# A nanobody against an Asgard PqqD family protein

The target is a PqqD family protein from the Asgard group, possibly a single domain of it. All structures and binding effects here are computed, not measured, and may be mistaken.

Target sequence: MDLDVRPIHSGQRVGLELSRRQIVLKNEEGDTKEVAPLVYVVWRKCNSENTVNDLIEYCVDRTRKSKEFISGIVFDILKDLKNTGFLEY

Starting nanobody: QVQLQESGGGSVQAGGSLKLSCAASGRTSSKYDMGWFRQAPGQDREFVATISWSGSTNYADSVKGRFTISRDNAKNTGYLQMNSLKPEDTAVYYCAAYLRASNSFAVLSAYWGQGTQVTVSS

This is the structural model for those sequences.
């Protein structure tokens, strides 16, 4: 994945699922999904100003995990969000 | 986009059988686990069964030996075979699809179907 890309999210948060500690997002087609808190944070920060590298570094700082481990997770998040209509890049 | 379409619900008498299906569409590249949950009126949604992409299964104790989860990855479809049905199995059954991180077991996101009614009368 190109680290200099600046993703932009679409859709909106429509609720919380407290029993599973998930956030509910709704895209513009009306589809909903439940996402983990880290996924929500990444999605929200996809504002056309943050690069993929910026997102990775942010998540490294928040989780204190290695950059290699976090890069894999961020790539999975971005790919899933794009494929399901919550993100463009 | 991912959409889950459930089918196969209905009414049966106790001791009967039903087979639920859950067709996933709009997915092109990611592997994920599939599961079934159920919700009776006035109760929380409860876990029934899961199956991983590779075929590993797990069941709630209340359905072990009676229910069998399976999947056909070529059709992107999961199934729940329900045998020896009891009135307490009456519920709306929901299909779910889970994306997990490729380098851990953490669930990143989940998709839910709209549910299919199963009614078991005595």
């Amino acid at each position: 994945m190109d680290l200099d890309v600046r993703p932009i999210h679409s859709g909106q948060r429509v609720g919380l699922e407290l029993s599973r500690r998930q956030i509910v997002l709704k895209n513009e087609e009306g589809d909903t999904k439940e996402v983990a808190p880290l996924v929500y944070v990444v999605w929200r920060k996809c504002n056309s100003e943050n690069t993929v590298n910026d997102l990775i570094e942010y998540c490294v700082d928040r989780t204190r995990k290695s950059k290699e481990f976090i890069s894999g997770i961020v790539f999975d998040i971005l790919k899933d969000l794009k494929n399901t209509g919550f993100l463009e890049y | 986009q991912v959409q889950l379409q459930e089918s196969g619900g209905g009414s049966v008498q106790a001791g009967g059988s039903l087979k639920l299906s859950c067709a996933a569409s709009g997915r092109t590249s990611s592997k994920y686990d599939m599961g079934w949950f159920r919700q009776a009126p006035g109760q929380d949604r409860e876990f029934v069964a899961t199956i991983s992409w590779s075929g590993s299964t797990n069941y709630a104790d209340s359905v072990k030996g009676r229910f069998t989860i399976s999947r056909d990855n070529a059709k992107n479809t999961g199934y729940l075979q329900m045998n020896s049905l009891k009135p307490e199995d009456t519920a709306v059954y929901y299909c779910a699809a889970y994306l997990r991180a490729s380098n851990s077991f953490a669930v990143l996101s989940a998709y839910w179907g709209q549910g299919t009614q199963v009614t078991v009368s005595s």

Residues are numbered sequentially along each chain, without an antibody scheme. The nanobody lays its CDR3 loop across a target strand and the neighbouring helices. Its L108 and A110 pair backbone to backbone with target A36 and E34, while the L108 side chain rests against target V39 and I77. Binder S102 and S109 hydrogen-bond to the target's helical aspartates, D76 and D80.

Every edit is made in the binder, and each design is compared with the baseline, the best design so far.

## Y111→N

In CDR3, Y111 hydrogen-bonds to target K33 and lies against K33 and T84. Were the binder to take on Y111→N, the predicted result would be a loss of binding, so tyrosine stays. No reliable pose emerges; asparagine is plausibly too small to replace the ring's packing.

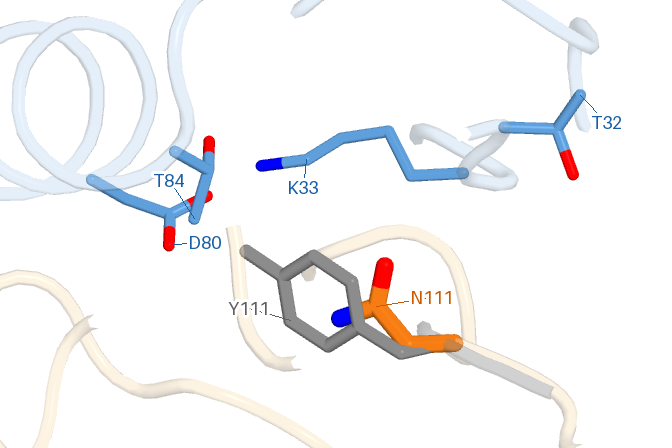
Y111→N overlaid on the baseline pose near target K33 and T84, with the old side chain gray, the new one orange and target residues blue. Here and below, any dashes link polar atoms that lie close in one sampled model; the discussion ignores those that don't recur across predictions.

## N103→H

CDR3 residue N103 touches target F69 and hydrogen-bonds to its backbone. Bearing N103→H, the binder is predicted to bind less strongly, and the edit is dropped. Its placement is uncertain, but the larger imidazole may fail to reproduce the amide's hydrogen-bond geometry.

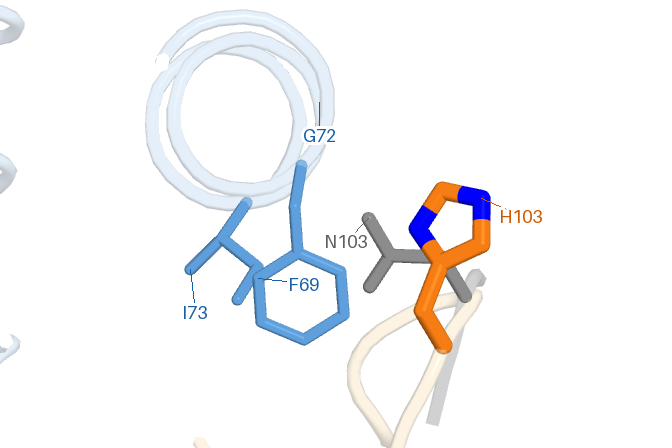
N103→H beside target F69, G72 and I73.

## A110→W + Y111→D

A110 pairs with the backbone of target E34, and Y111 contacts target K33 and T84. The computed verdict on A110→W + Y111→D: a probable wash, leaving the baseline unchanged.

W110 preserves the pairing and adds packing against target R20, Q22 and E34. D111 forms a salt bridge with target K33 but approaches the like-charged D80, and binder Q1 loses contact with target D31. Gains and costs may cancel.

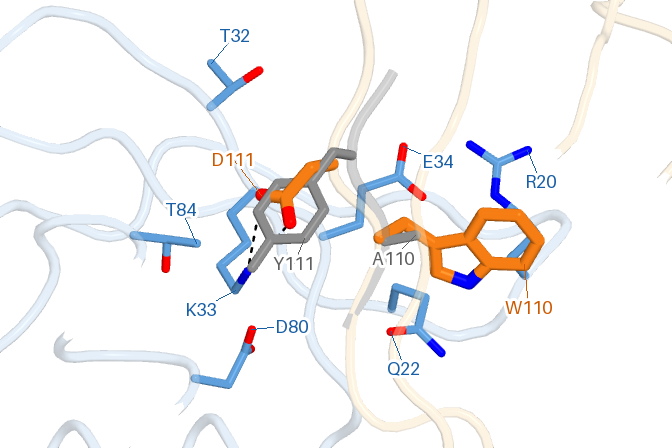
A110→W + Y111→D among target R20, Q22, K33, E34 and D80.

## W53→R + V107→L

W53 in CDR2 has no persistent target contact, and V107 in CDR3 only grazes target A36. After W53→R + V107→L, the predicted affinity is higher, and both edits enter the baseline. R53 also lacks a steady partner, while L107 brushes target Q22 and A36. Such faint contacts neither explain the gain nor show which edit supplies it.

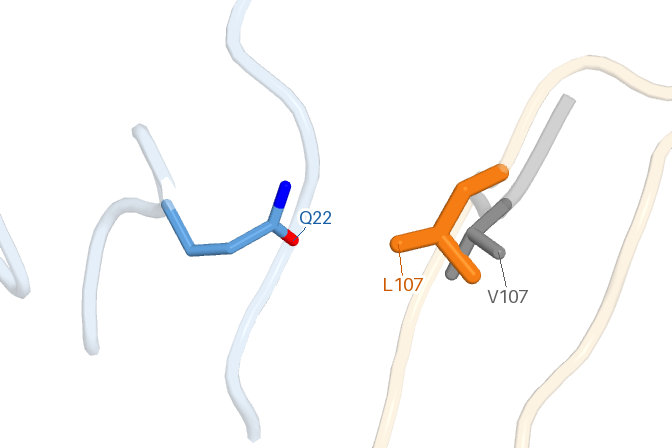
V107→L near target Q22.

## Y32→H + A101→N

In this baseline, CDR1 residue Y32 hydrogen-bonds to target D80, while A101 in CDR3 skims target I73 and D76. In the modelling, Y32→H + A101→N appears to compromise binding severely and is discarded. The complex has no dependable geometry. Histidine may fall short of the aspartate, though N101 could also contribute.

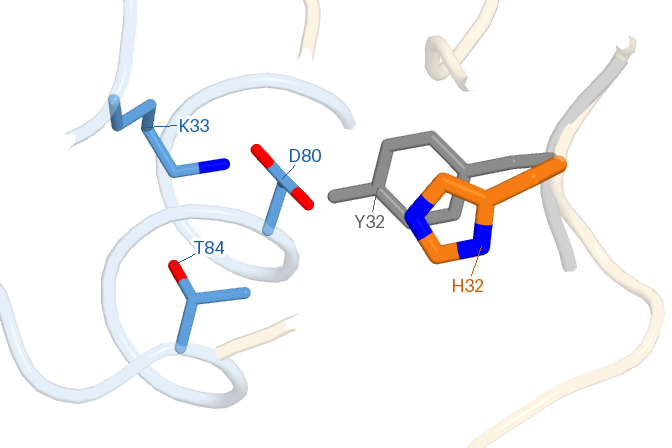
Y32→H overlaid on the baseline pose near target K33, D80 and T84.

## R27→K + F105→G

R27 in CDR1 lightly touches target N83, and F105 in CDR3 has no lasting contact. Were the binder to adopt R27→K + F105→G, the expected result would be essentially unchanged binding, so the baseline stands. Neither new residue engages the target steadily, suggesting that little is at stake at either position.

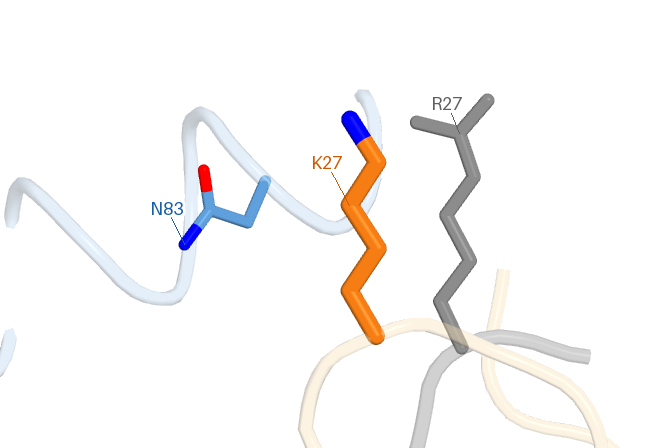
R27→K near target N83.

## L108→P + S109→Y

L108 pairs with the backbone of target A36 and packs against V39 and I77; binder S109 touches target V35 and hydrogen-bonds to D80. Bearing L108→P + S109→Y, the binder is predicted to bind far less strongly, and neither edit is kept.

No trustworthy pose results, and either edit could be responsible. Proline lacks a backbone amide hydrogen and constrains the chain, while tyrosine may overfill the serine's space.

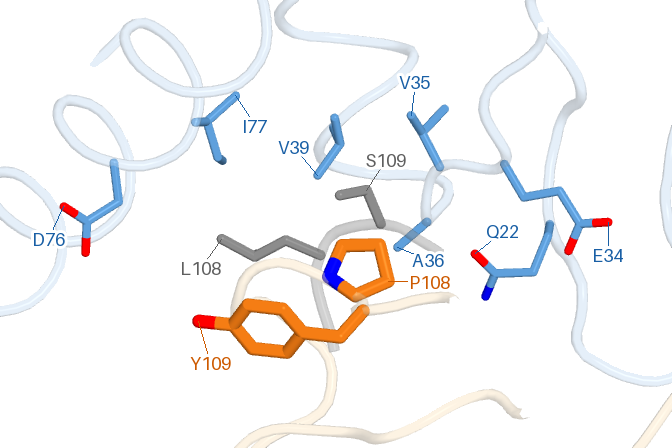
L108→P + S109→Y near target V35, A36, V39 and I77.

## N103→F + Y111→E

N103 hydrogen-bonds to the backbone of target F69, and Y111 to target K33. The forecast for N103→F + Y111→E: probable major impairment, so both are set aside. The binding mode is unresolved. Phenylalanine has no side-chain hydrogen-bond donor, and glutamate may be repelled by target D80, but the effects cannot be separated.

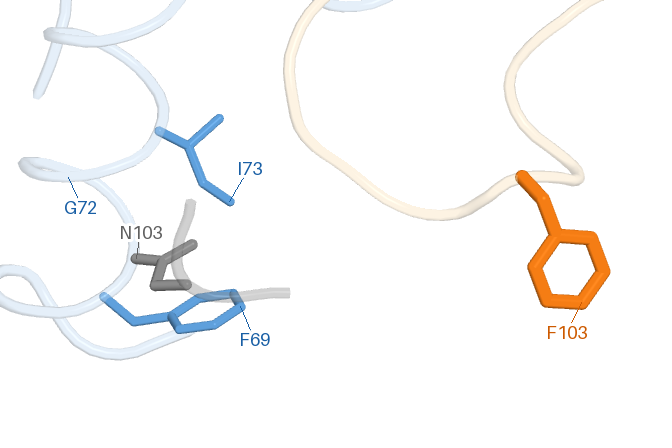
N103→F overlaid on the baseline pose near target F69, G72 and I73.

## R27→K

R27, at the fringe of target N83, now changes alone. After R27→K, the modelled affinity is about the same, and arginine remains. Lysine makes a similar glancing contact, as might be expected from another long, positive side chain.

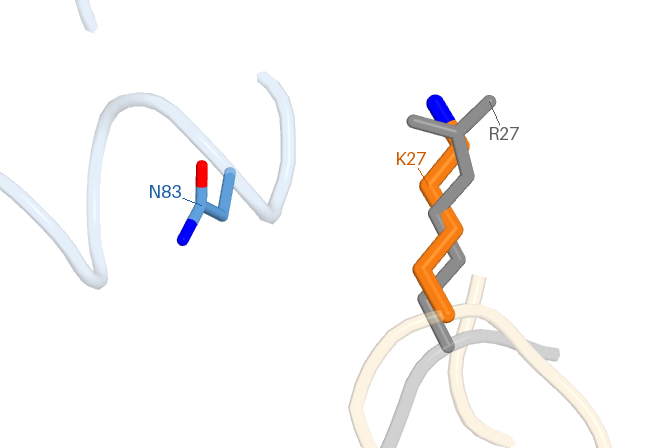
R27→K beside target N83.

## Y32→F + L107→I

Y32 hydrogen-bonds to target D80, and L107 brushes target Q22 and A36. By computation, Y32→F + L107→I appears to weaken binding greatly and is not carried forward. The binder cannot be placed with confidence. Both edits look conservative, yet one removes a hydrogen-bonding hydroxyl and the other moves a branch next to the backbone; either might matter.

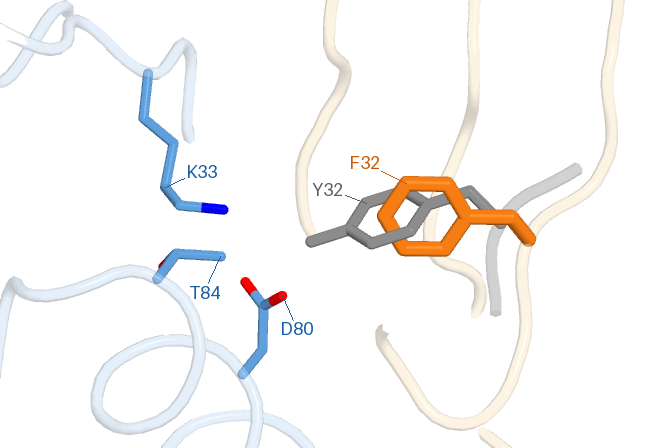
Y32→F near target K33, D80 and T84.

## T28→I + Y98→H

Neither T28 in CDR1 nor Y98 in CDR3 contacts the target consistently. Were the binder to take on T28→I + Y98→H, the predicted result would be a large improvement in binding. This design becomes the baseline.

The new residues also lack steady contacts, but others appear: binder Q3 packs against and hydrogen-bonds to target D31, and binder R27 forms a salt bridge with target E29. One or both edits may adjust how the loops sit.

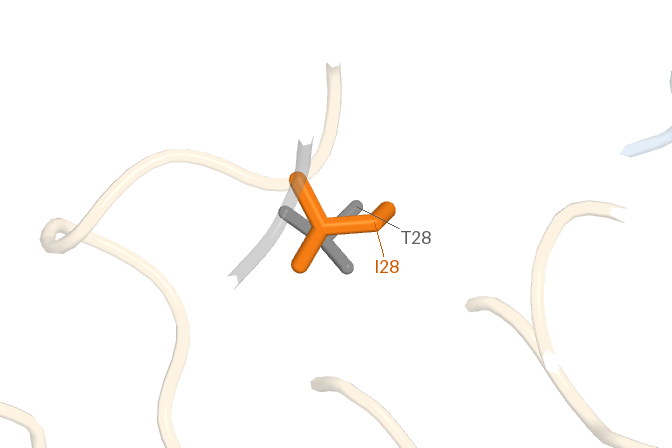
T28→I, with no target residue close enough to draw.

## R27→Y

Besides its salt bridge to target E29, R27 now touches target T84 and hydrogen-bonds to that residue's backbone, while its own backbone bonds to target N83. Bearing R27→Y, the binder is predicted to bind more strongly, and the edit is kept.

Y27 gives up those polar links and packs against target N83 and T84, while the backbone of binder Q1 gains a hydrogen bond to target D31. A rigid ring may be worth more here than a flexible salt bridge competing with water.

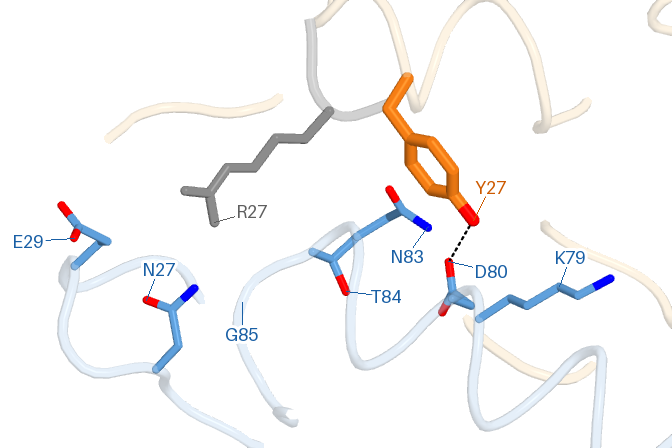
R27→Y among target E29, N83 and T84.

## L99→K + Y111→F

CDR3 residue L99 rests on target D80, and Y111 now lies against target T32, K33 and T84. The prediction for L99→K + Y111→F: probable severe impairment, so the baseline holds.

K99 finds no stable partner, and F111 retains only target T84. Lost packing at either position may explain the decline. Placing a lysine near an aspartate does not guarantee a salt bridge.

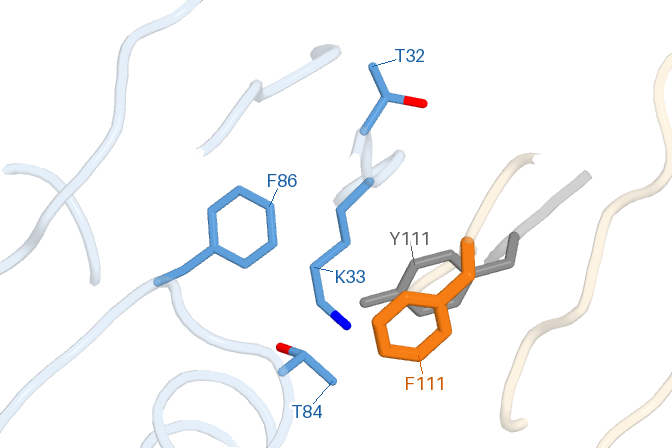
Y111→F near target T32, K33, T84 and F86.

## Y32→F

Binder Y32 now hydrogen-bonds to target K33 and D80 and also packs against D80. After Y32→F alone, the computed affinity is much lower, and tyrosine is retained.

F32 has no steady target contact. Binder Q1 and Q3 release target D31, Q1 pairs with the backbone of target N83, and binder Y111 takes up hydrogen bonds to target K33 and D80. Since only a hydroxyl is removed, that group probably helps hold the wider interface in register.

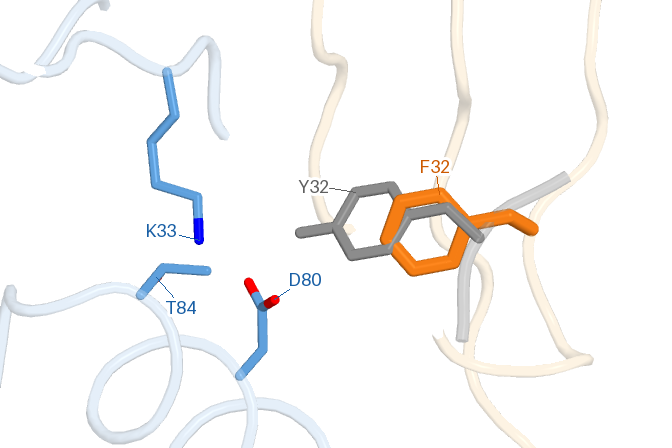
Y32→F beside target K33, D80 and T84.

## S109→Y + Y111→L

S109 sits against target K33 and V35 and hydrogen-bonds to D80; binder Y111 covers target T32, K33 and T84. As modelled, S109→Y + Y111→L appears to damage binding badly and is dropped. No clear pose is found. Both designs containing Y109 fare poorly, which is consistent with crowding, although neither isolates that edit.

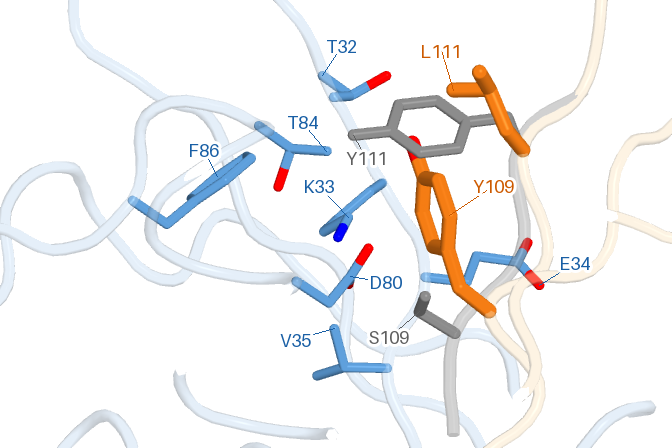
S109→Y + Y111→L overlaid on the baseline pose near target K33, V35, D80 and T84.

## H98→G

H98, near the start of CDR3, makes no sustained target contact. Were the binder to take on H98→G, the expected result would be a large loss of binding, so histidine stays. The pose becomes uncertain, and direct contacts offer no explanation. A ring here may support the loop, which glycine would leave too flexible.

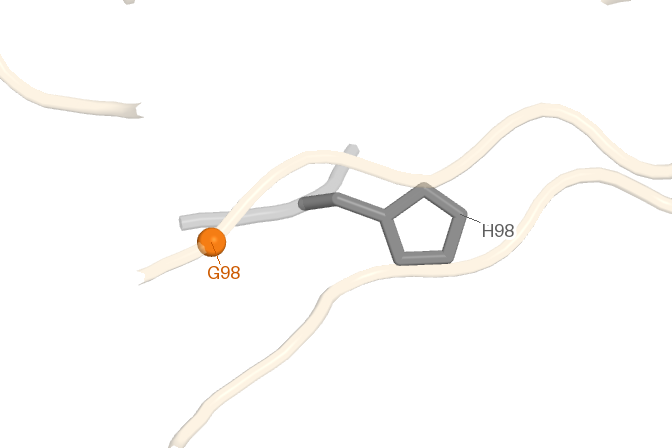
H98→G, with no target residue near enough to show.

## The final design: R27→Y + T28→I + W53→R + Y98→H + V107→L

The best design is predicted to bind far better than the start, with a confidently modelled interface.

Final sequence: QVQLQESGGGSVQAGGSLKLSCAASGYISSKYDMGWFRQAPGQDREFVATISRSGSTNYADSVKGRFTISRDNAKNTGYLQMNSLKPEDTAVYYCAAHLRASNSFALLSAYWGQGTQVTVSS

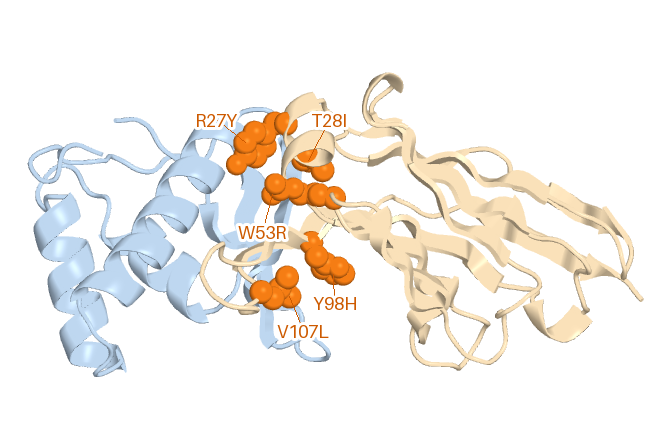
The final complex, with the target pale blue, the binder pale orange and side chains that differ from the start as orange spheres.

## What this target wants

The predictions favor a CDR3 that pairs its backbone with target E34 and A36, with a hydrophobic L108 against target V39 and I77. Small polar binder residues supply hydrogen bonds: S102 to target D76, N103 to the backbone of target F69, and S109 to target D80. Of these binder positions, only 103 is tested alone.

Around target K33, D80 and T84, the predictions favor tyrosines on the binder: Y32 for its hydroxyl, and Y111 and Y27 apparently for their packing, alongside L99. They also favor I28 with H98 and R53 with L107, pairs whose benefit may be indirect.

The edits to avoid, by prediction, are removing the Y32 hydroxyl, placing glycine at 98, histidine at 103 or asparagine at 111. Paired edits also caution against lysine at 99, proline at 108 and bulk at 109. A residue that makes no steady contact with the target may still be needed.